A binder for this site on a Sulfurovum transposase has to cover a long, greasy stripe of helix bordered by charged side chains, then reach a separate patch of hydrophobic residues and lysines. The chemical problem is to bury the nonpolar surface while leaving the nearby charges with partners or water.

The target sequence, which may be a single domain of the protein, is: MEKMTLKAYAIKHKMSMFNVVKLVKSGKVKSETVEEEGKNVVYVFEEADLELPAENDEAVNGEEKPAGLLKRVAALENEVALLRKEIKDLKKLL

The starting binder, a 70-residue minibinder of two helices joined by a loop, is: SEAEEAKEALIARLKRRKKELSEEFEEEREEIREIGGDSDEAQEELAFIRRGHRRIMRQFTELIEELENQ

This is the structural model for those sequences.
Amino acid sequence: MEKMTLKAYAIKHKMSMFNVVKLVKSGKVKSETVEEEGKNVVYVFEEADLELPAENDEAVNGEEKPAGLLKRVAALENEVALLRKEIKDLKKLL
Amino acid sequence: SEAEEAKEALIARLKRRKKELSEEFEEEREEIREIGGDSDEAQEELAFIRRGHRRIMRQFTELIEELENQ
């Protein structure tokens, strides 16, 4: 069983820190918090077997898997754009 | 007036959505901090997230103010 930091895990699996945090929170990846030099450091444990991530998950569409934080912010900005259009249409009735 | 009522309903909807997002943003930042700790990568992600969150919240505030000034 390999032990590595969240950053190392994210780099090894080519995912954002946010995605790694979600895995830890959901319990799909085991973690341990250790105090080092007055800081809390989170380590992640990985089974050394065939850990073929994301190979056949929701990769059905492939690129629809969230790439991380940038994609979430972009989705919210799109929501704002739609709301701005609703306001414009409402103002025509006023 | 019916249009005035629709305006007030939209304002209330925007304020509710803004509050929901504010709470979600705060939880998201807390989760990253709790799990990422003081690591440099976690701090960079938090800084980037805060900028994006602030931009979204500002836009909601502007939309609300636009309607309230109608």

All structures and binding effects here are computed, with nothing measured at the bench. Each round mutates the parent sequence, meaning the best binder so far. Mutations are always in the binder, and the target's residues are marked as such.

Round 1. What does A3G do near the start of helix 1, where alanine rests against target L93?

Result: No change in binding is predicted, and the parent stays. Glycine only grazes target L90, L93 and L94, which suggests that the alanine methyl contributes little.

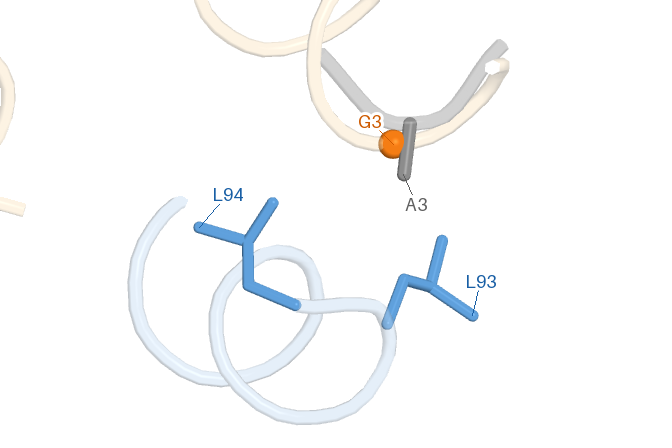
A3G near target L93 and L94, with the old side chain gray, the new one orange and target residues blue. The close-ups each come from a single predicted structure, whose polar contacts are dashed; some don't hold up in repeat predictions, and the text doesn't count them.

Round 2. The binder's terminal glutamine lies against target K91 and L94. How does Q70V fare?

Result: The modelled interaction is about as strong as before. Valine touches the same residues, so the glutamine amide seems dispensable.

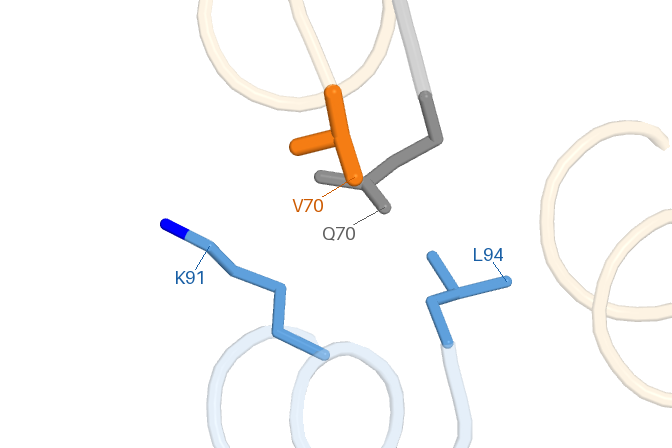
Q70V beside target K91 and L94.

Round 3. In helix 1, A3 touches target L93, and L10 touches target I87 and L90. What follows from A3Y with L10F?

Result: The pair is predicted to be harmless, without being helpful. Tyrosine spreads over target L90, L93 and L94, and phenylalanine meets target L83, E86 and I87. Binder K7 and Q70 lose contacts, perhaps offsetting the added aromatic surface.

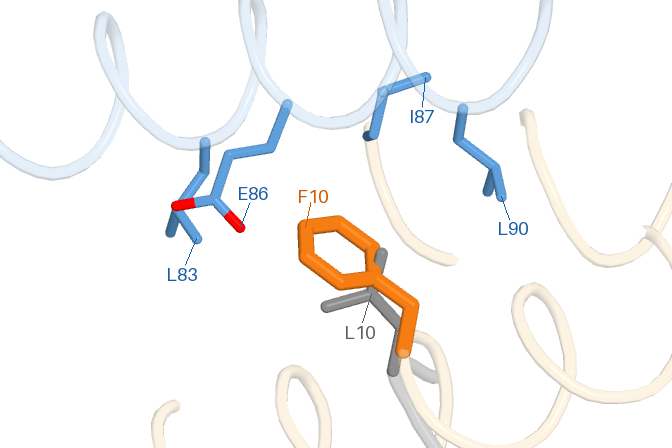
L10F among target L83, E86, I87 and L90.

Round 4. I56, in helix 2, sits against target L76 and E77. What is the effect of I56H?

Result: Predicted binding holds steady. Histidine keeps target L76 and hydrogen-bonds to target E77, but contacts go elsewhere, including the salt bridge from binder E24 to target R72. The gains and losses may cancel.

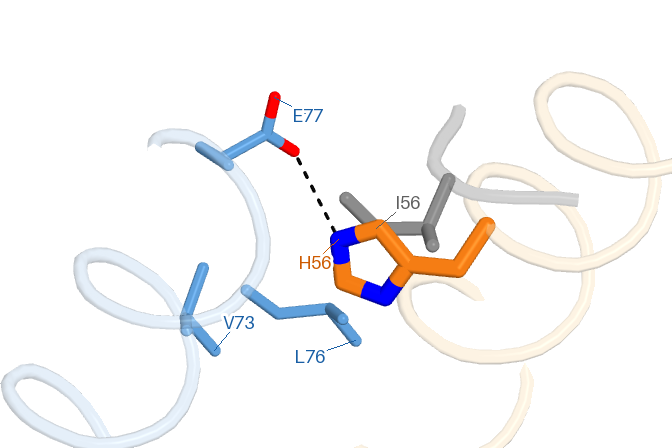
I56H with target V73, L76 and E77.

Round 5. E34, late in helix 1, has no steady contact with the target. Does E34D matter?

Result: The mutation is predicted to be neutral. Aspartate keeps the charge and likewise finds no lasting partner. The starting design is still the parent.

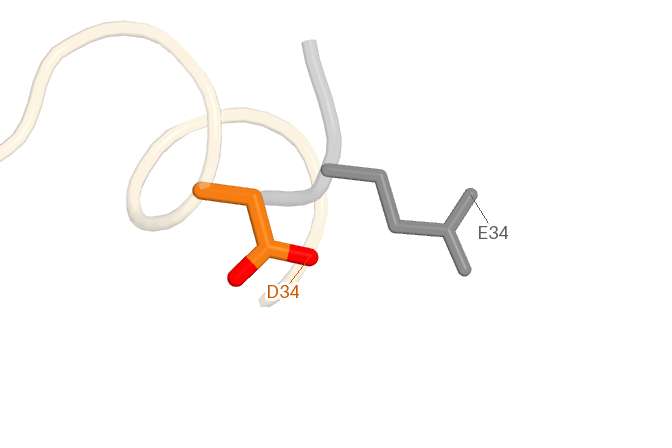
E34D, with no target residue close enough to be drawn.

Round 6. Next door, I35 nestles against target L6, V21 and V24. What comes of I35V?

Result: This is predicted to improve binding, and V35 enters the parent sequence. Valine contacts target V21, V24 and K25, while binder E41 gains a hydrogen bond to the backbone of target K7. Trimming one carbon may let this end of the binder settle more comfortably while still covering the hydrophobic patch.

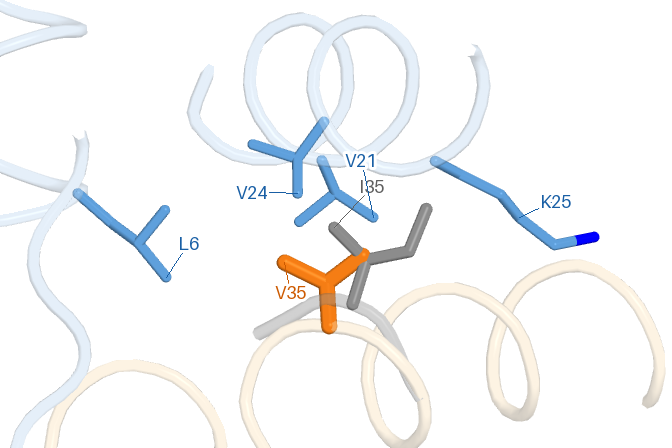
I35V with target L6, V21, V24 and K25, the old binder laid onto the new pose.

Round 7. E45, in helix 2, leans on target M17. How does the interface respond to E45T?

Result: The modelled interaction gets weaker, so E45 stays. Threonine touches target F18 instead, and the salt bridge from binder E31 to target K25 disappears. The shorter side chain probably cannot reach the methionine.

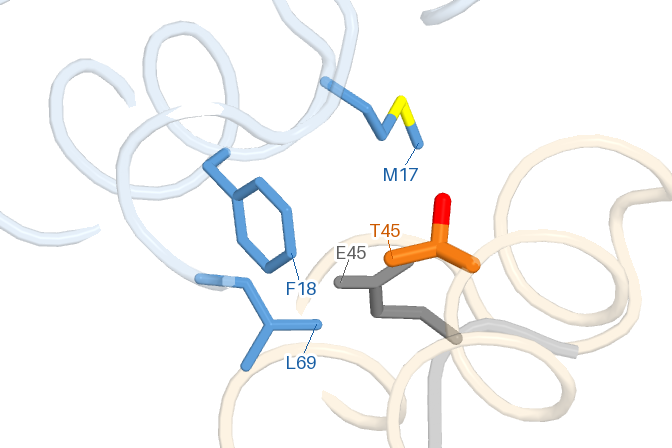
E45T near target M17, F18 and L69.

Round 8. Further along helix 2, F48 contacts target L70. What does F48L bring?

Result: The modelled interaction gets stronger, and L48 is carried forward. Leucine still meets target L70, while binder E28 gains contact with target L69 and binder Q59 hydrogen-bonds to target E77. Since the local partner is unchanged, the benefit may come from a smaller side chain letting the helices seat better.

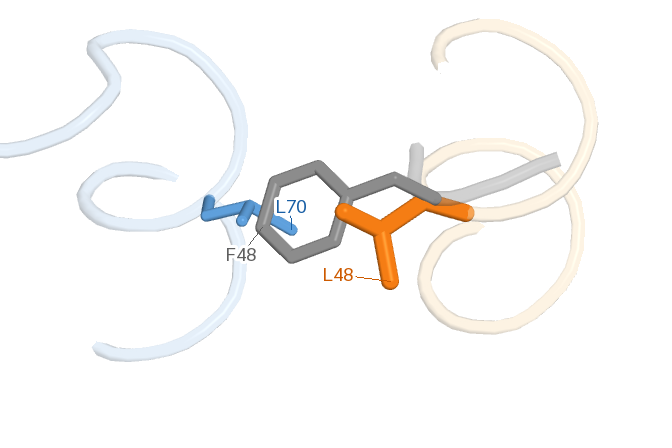
F48L beside target L70.

Round 9. L21, midway along helix 1, lies against target L76. What happens with L21K?

Result: The mutation is predicted to impair binding severely and is dropped. No reliable bound arrangement emerges, so new contacts cannot be assigned. A likely cause is the cost of placing a positive charge against the greasy stripe, close to target R72.

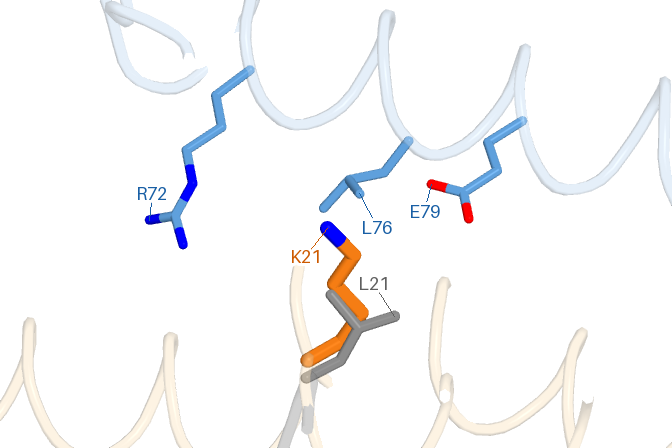
L21K with target R72, L76 and E79.

Round 10. E28, in helix 1, touches target F18 and L69 and forms a salt bridge with target R72. How does E28Y compare?

Result: Predicted binding is essentially unchanged, and the parent stands. Tyrosine keeps only target F18, while binder F25 picks up target V73. The salt bridge appears replaceable.

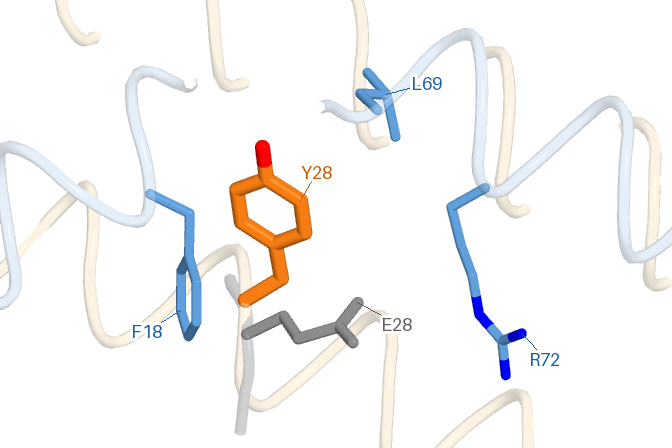
E28Y among target F18, L69 and R72.

Round 11. V35 contacts target V21, V24 and K25. What is the outcome of V35A?

Result: The modelled interaction gets much weaker, so valine remains. Alanine reaches only target V21, and binder E41 loses its hydrogen bonds to the backbone of target L6 and K7. Read alongside round 6, this suggests a narrow size preference, with isoleucine a little large and alanine far too small.

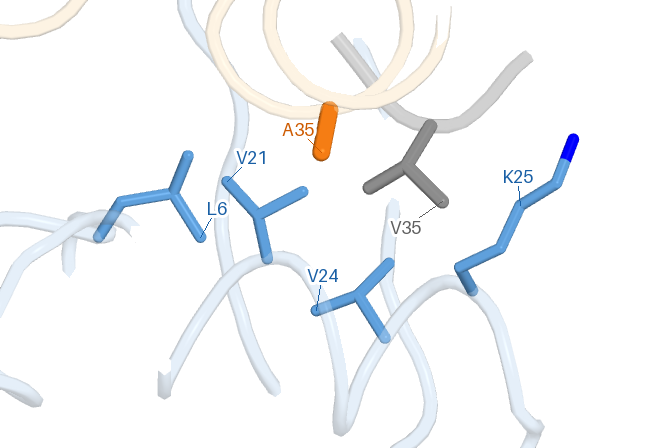
V35A with target L6, V21, V24 and K25.

Round 12. A6, early in helix 1, just brushes target L90. What does A6M change?

Result: It is predicted to be harmless but is not adopted. Methionine lies across target L90 and L93. As in round 3, extra bulk at this end seems to add little.

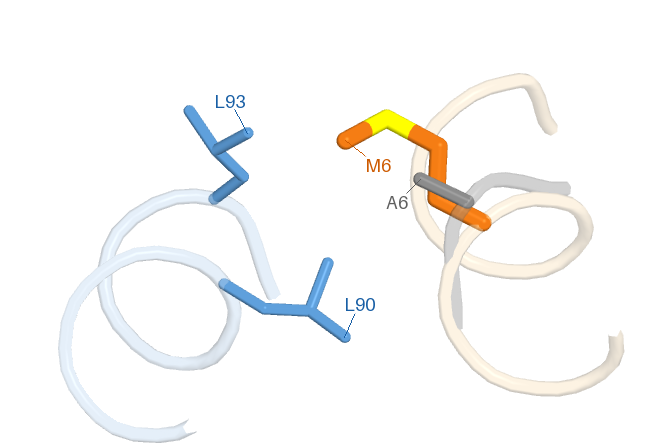
A6M beside target L90 and L93.

Round 13. E45 still rests on target M17. Where does E45D lead?

Result: This mutation is predicted to be harmful and is discarded. Aspartate loses the methionine and merely skims target F18 and P66, while binder E28 and E31 lose contact with target F18. Threonine and aspartate both fare worse than glutamate, so reach probably matters here, and charge alone is not enough.

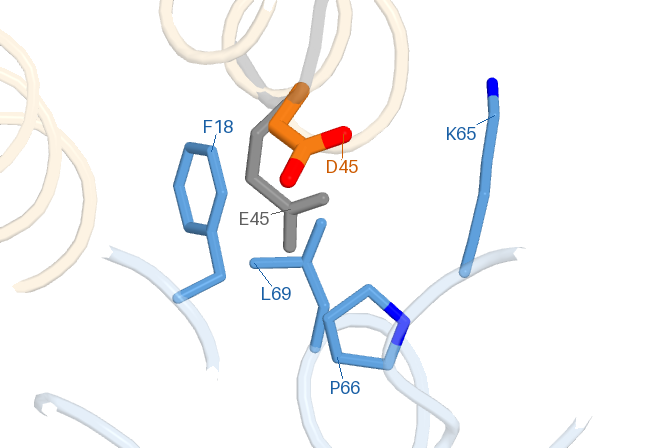
E45D near target F18, K65, P66 and L69, the old binder laid onto the new pose.

Round 14. L10 touches target E86, I87 and L90, and L14, one turn along, touches target L83. What do L10N and L14W do together?

Result: They are predicted to impair binding, and both leucines stay. Asparagine hardly reaches target E86 and L90, while tryptophan contacts target L83 and I87. Lost nonpolar cover at position 10 or crowding at position 14 could be responsible, and the round cannot separate them.

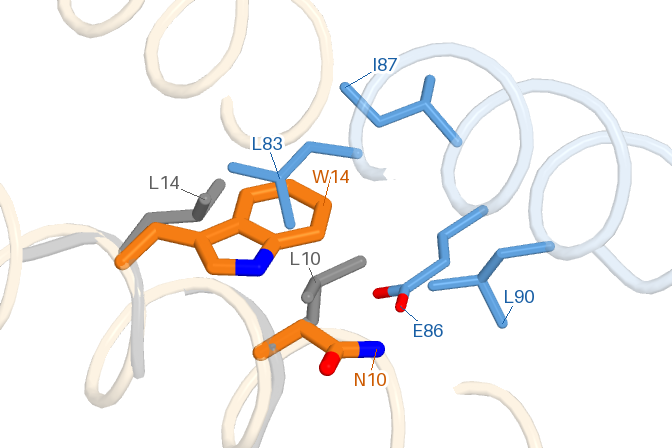
L10N and L14W with target L83, E86, I87 and L90.

Round 15. Returning to L21 and its contact with target L76, how does L21V behave?

Result: The modelled interaction stays level, leaving the parent as it is. Valine retains target L76. Set against lysine in round 9, this suggests that nonpolar character counts for more here than exact size.

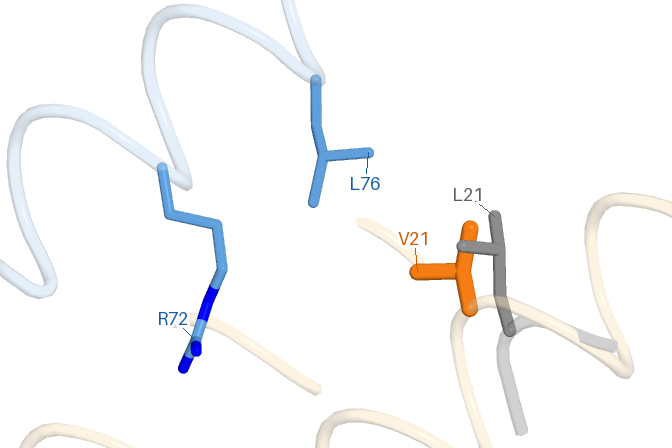
L21V near target R72 and L76.

Round 16. E41, early in helix 2, hydrogen-bonds to target T5 and the backbone of target L6 and K7, and also leans on that lysine. What does E41D do?

Result: The mutation is predicted to be helpful and joins the parent sequence. Aspartate gives up target T5 but keeps the other contacts, and binder E44 gains a salt bridge with target K7. Backbone NH groups at the start of a helix suit a carboxylate, and the shorter side chain may hold it there with less flexibility.

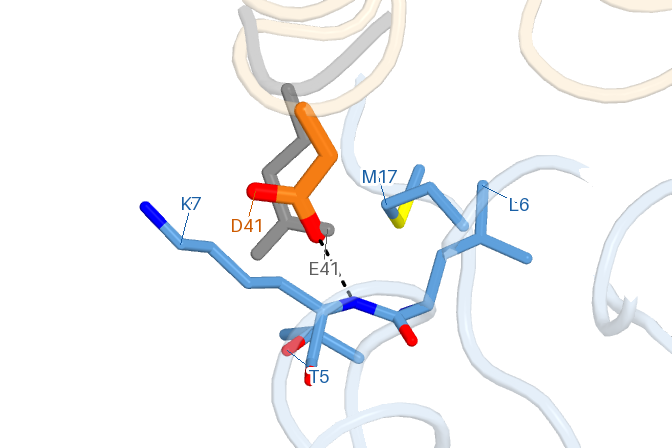
E41D with target T5, L6, K7 and M17.

Round 17. E28 touches target F18 and L69 and pairs with target R72, while I49, in helix 2, touches target L69 and L70. What is the combined effect of E28R and I49T?

Result: The modelled interaction gets stronger, and both mutations are kept. Arginine lies on target F18 and hydrogen-bonds to the backbone of target A67, while threonine only brushes target L69. Binder F25 gains target V73, and binder L63 gains target L83. Arginine's reach to the target loop may help, but neither mutation can be credited alone.

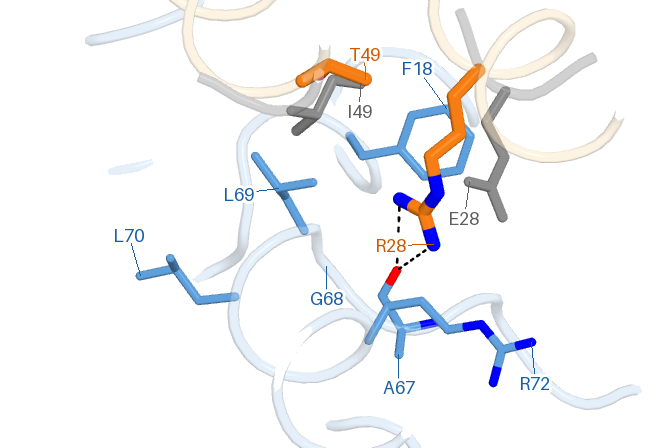
E28R and I49T with target F18, A67, G68, L69, L70 and R72.

Round 18. R28 now spans target F18 and the backbone of target A67. What follows from R28S?

Result: Serine is predicted to impair binding, so arginine stays. It keeps target F18 and hydrogen-bonds to target R72, but the link to target A67 goes, as does the salt bridge from binder E24 to target R72. With T49 present, arginine's length seems useful.

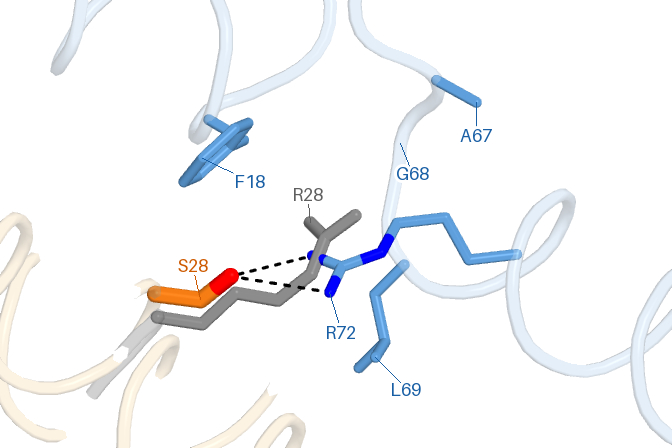
R28S with target F18, A67, G68, L69 and R72.

Round 19. Q59, in helix 2, hydrogen-bonds to target E77 and touches target V80. How does Q59L fare?

Result: No real difference in binding is predicted, and Q59 is retained. Leucine keeps target V80, which binder L63 now also contacts. Extra nonpolar contact may make up for the missing hydrogen bond.

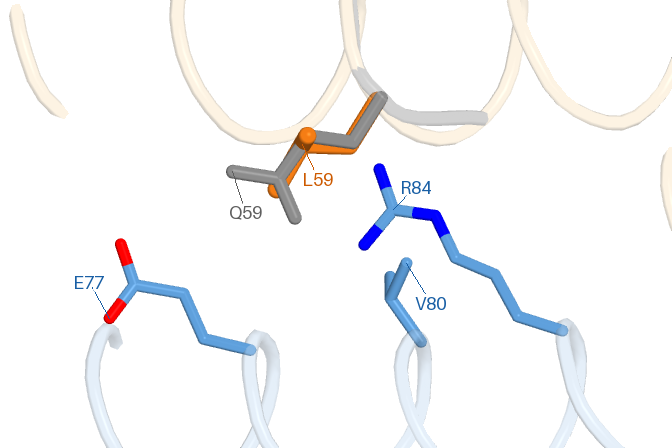
Q59L among target E77, V80 and R84.

The best design overall comes from round 17 and carries E28R, I35V, E41D, F48L and I49T. It is predicted to bind far better than the starting design, with a confidently modelled interface.

Its sequence is: SEAEEAKEALIARLKRRKKELSEEFEERREEIREVGGDSDDAQEELALTRRGHRRIMRQFTELIEELENQ

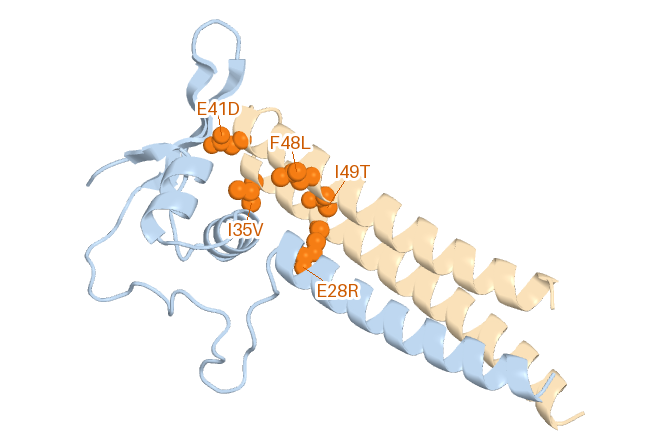
The final complex, with the target pale blue, the binder pale orange and side chains that differ from the start as orange spheres.

What does this target want from a binder? The predictions favor nonpolar cover for the stripe from target V73 to L90, supplied by binder L10, L14, L21, F25, I56, F60, L63 and L67, though several of these are untested. Along its borders, binder R13, R17, E24, R55, E62 and E66 are modelled pairing with opposite charges.

The predicted gains cluster toward the binder's loop end. Position 35 favors valine against target V21 and V24, and position 41 favors aspartate at the backbone of target L6 and K7. Position 45 does best with glutamate, long enough to reach target M17. Leucine is preferred to phenylalanine at position 48, although it has no steady target contact in the final model. Arginine at 28, together with threonine at 49, suits the region around target F18 and A67.

The predictions argue against lysine at position 21, alanine at 35, short side chains at 45, serine in place of R28, and the L10N and L14W pair. The mutations tried near the binder's termini offer no predicted benefit, even when they add contacts.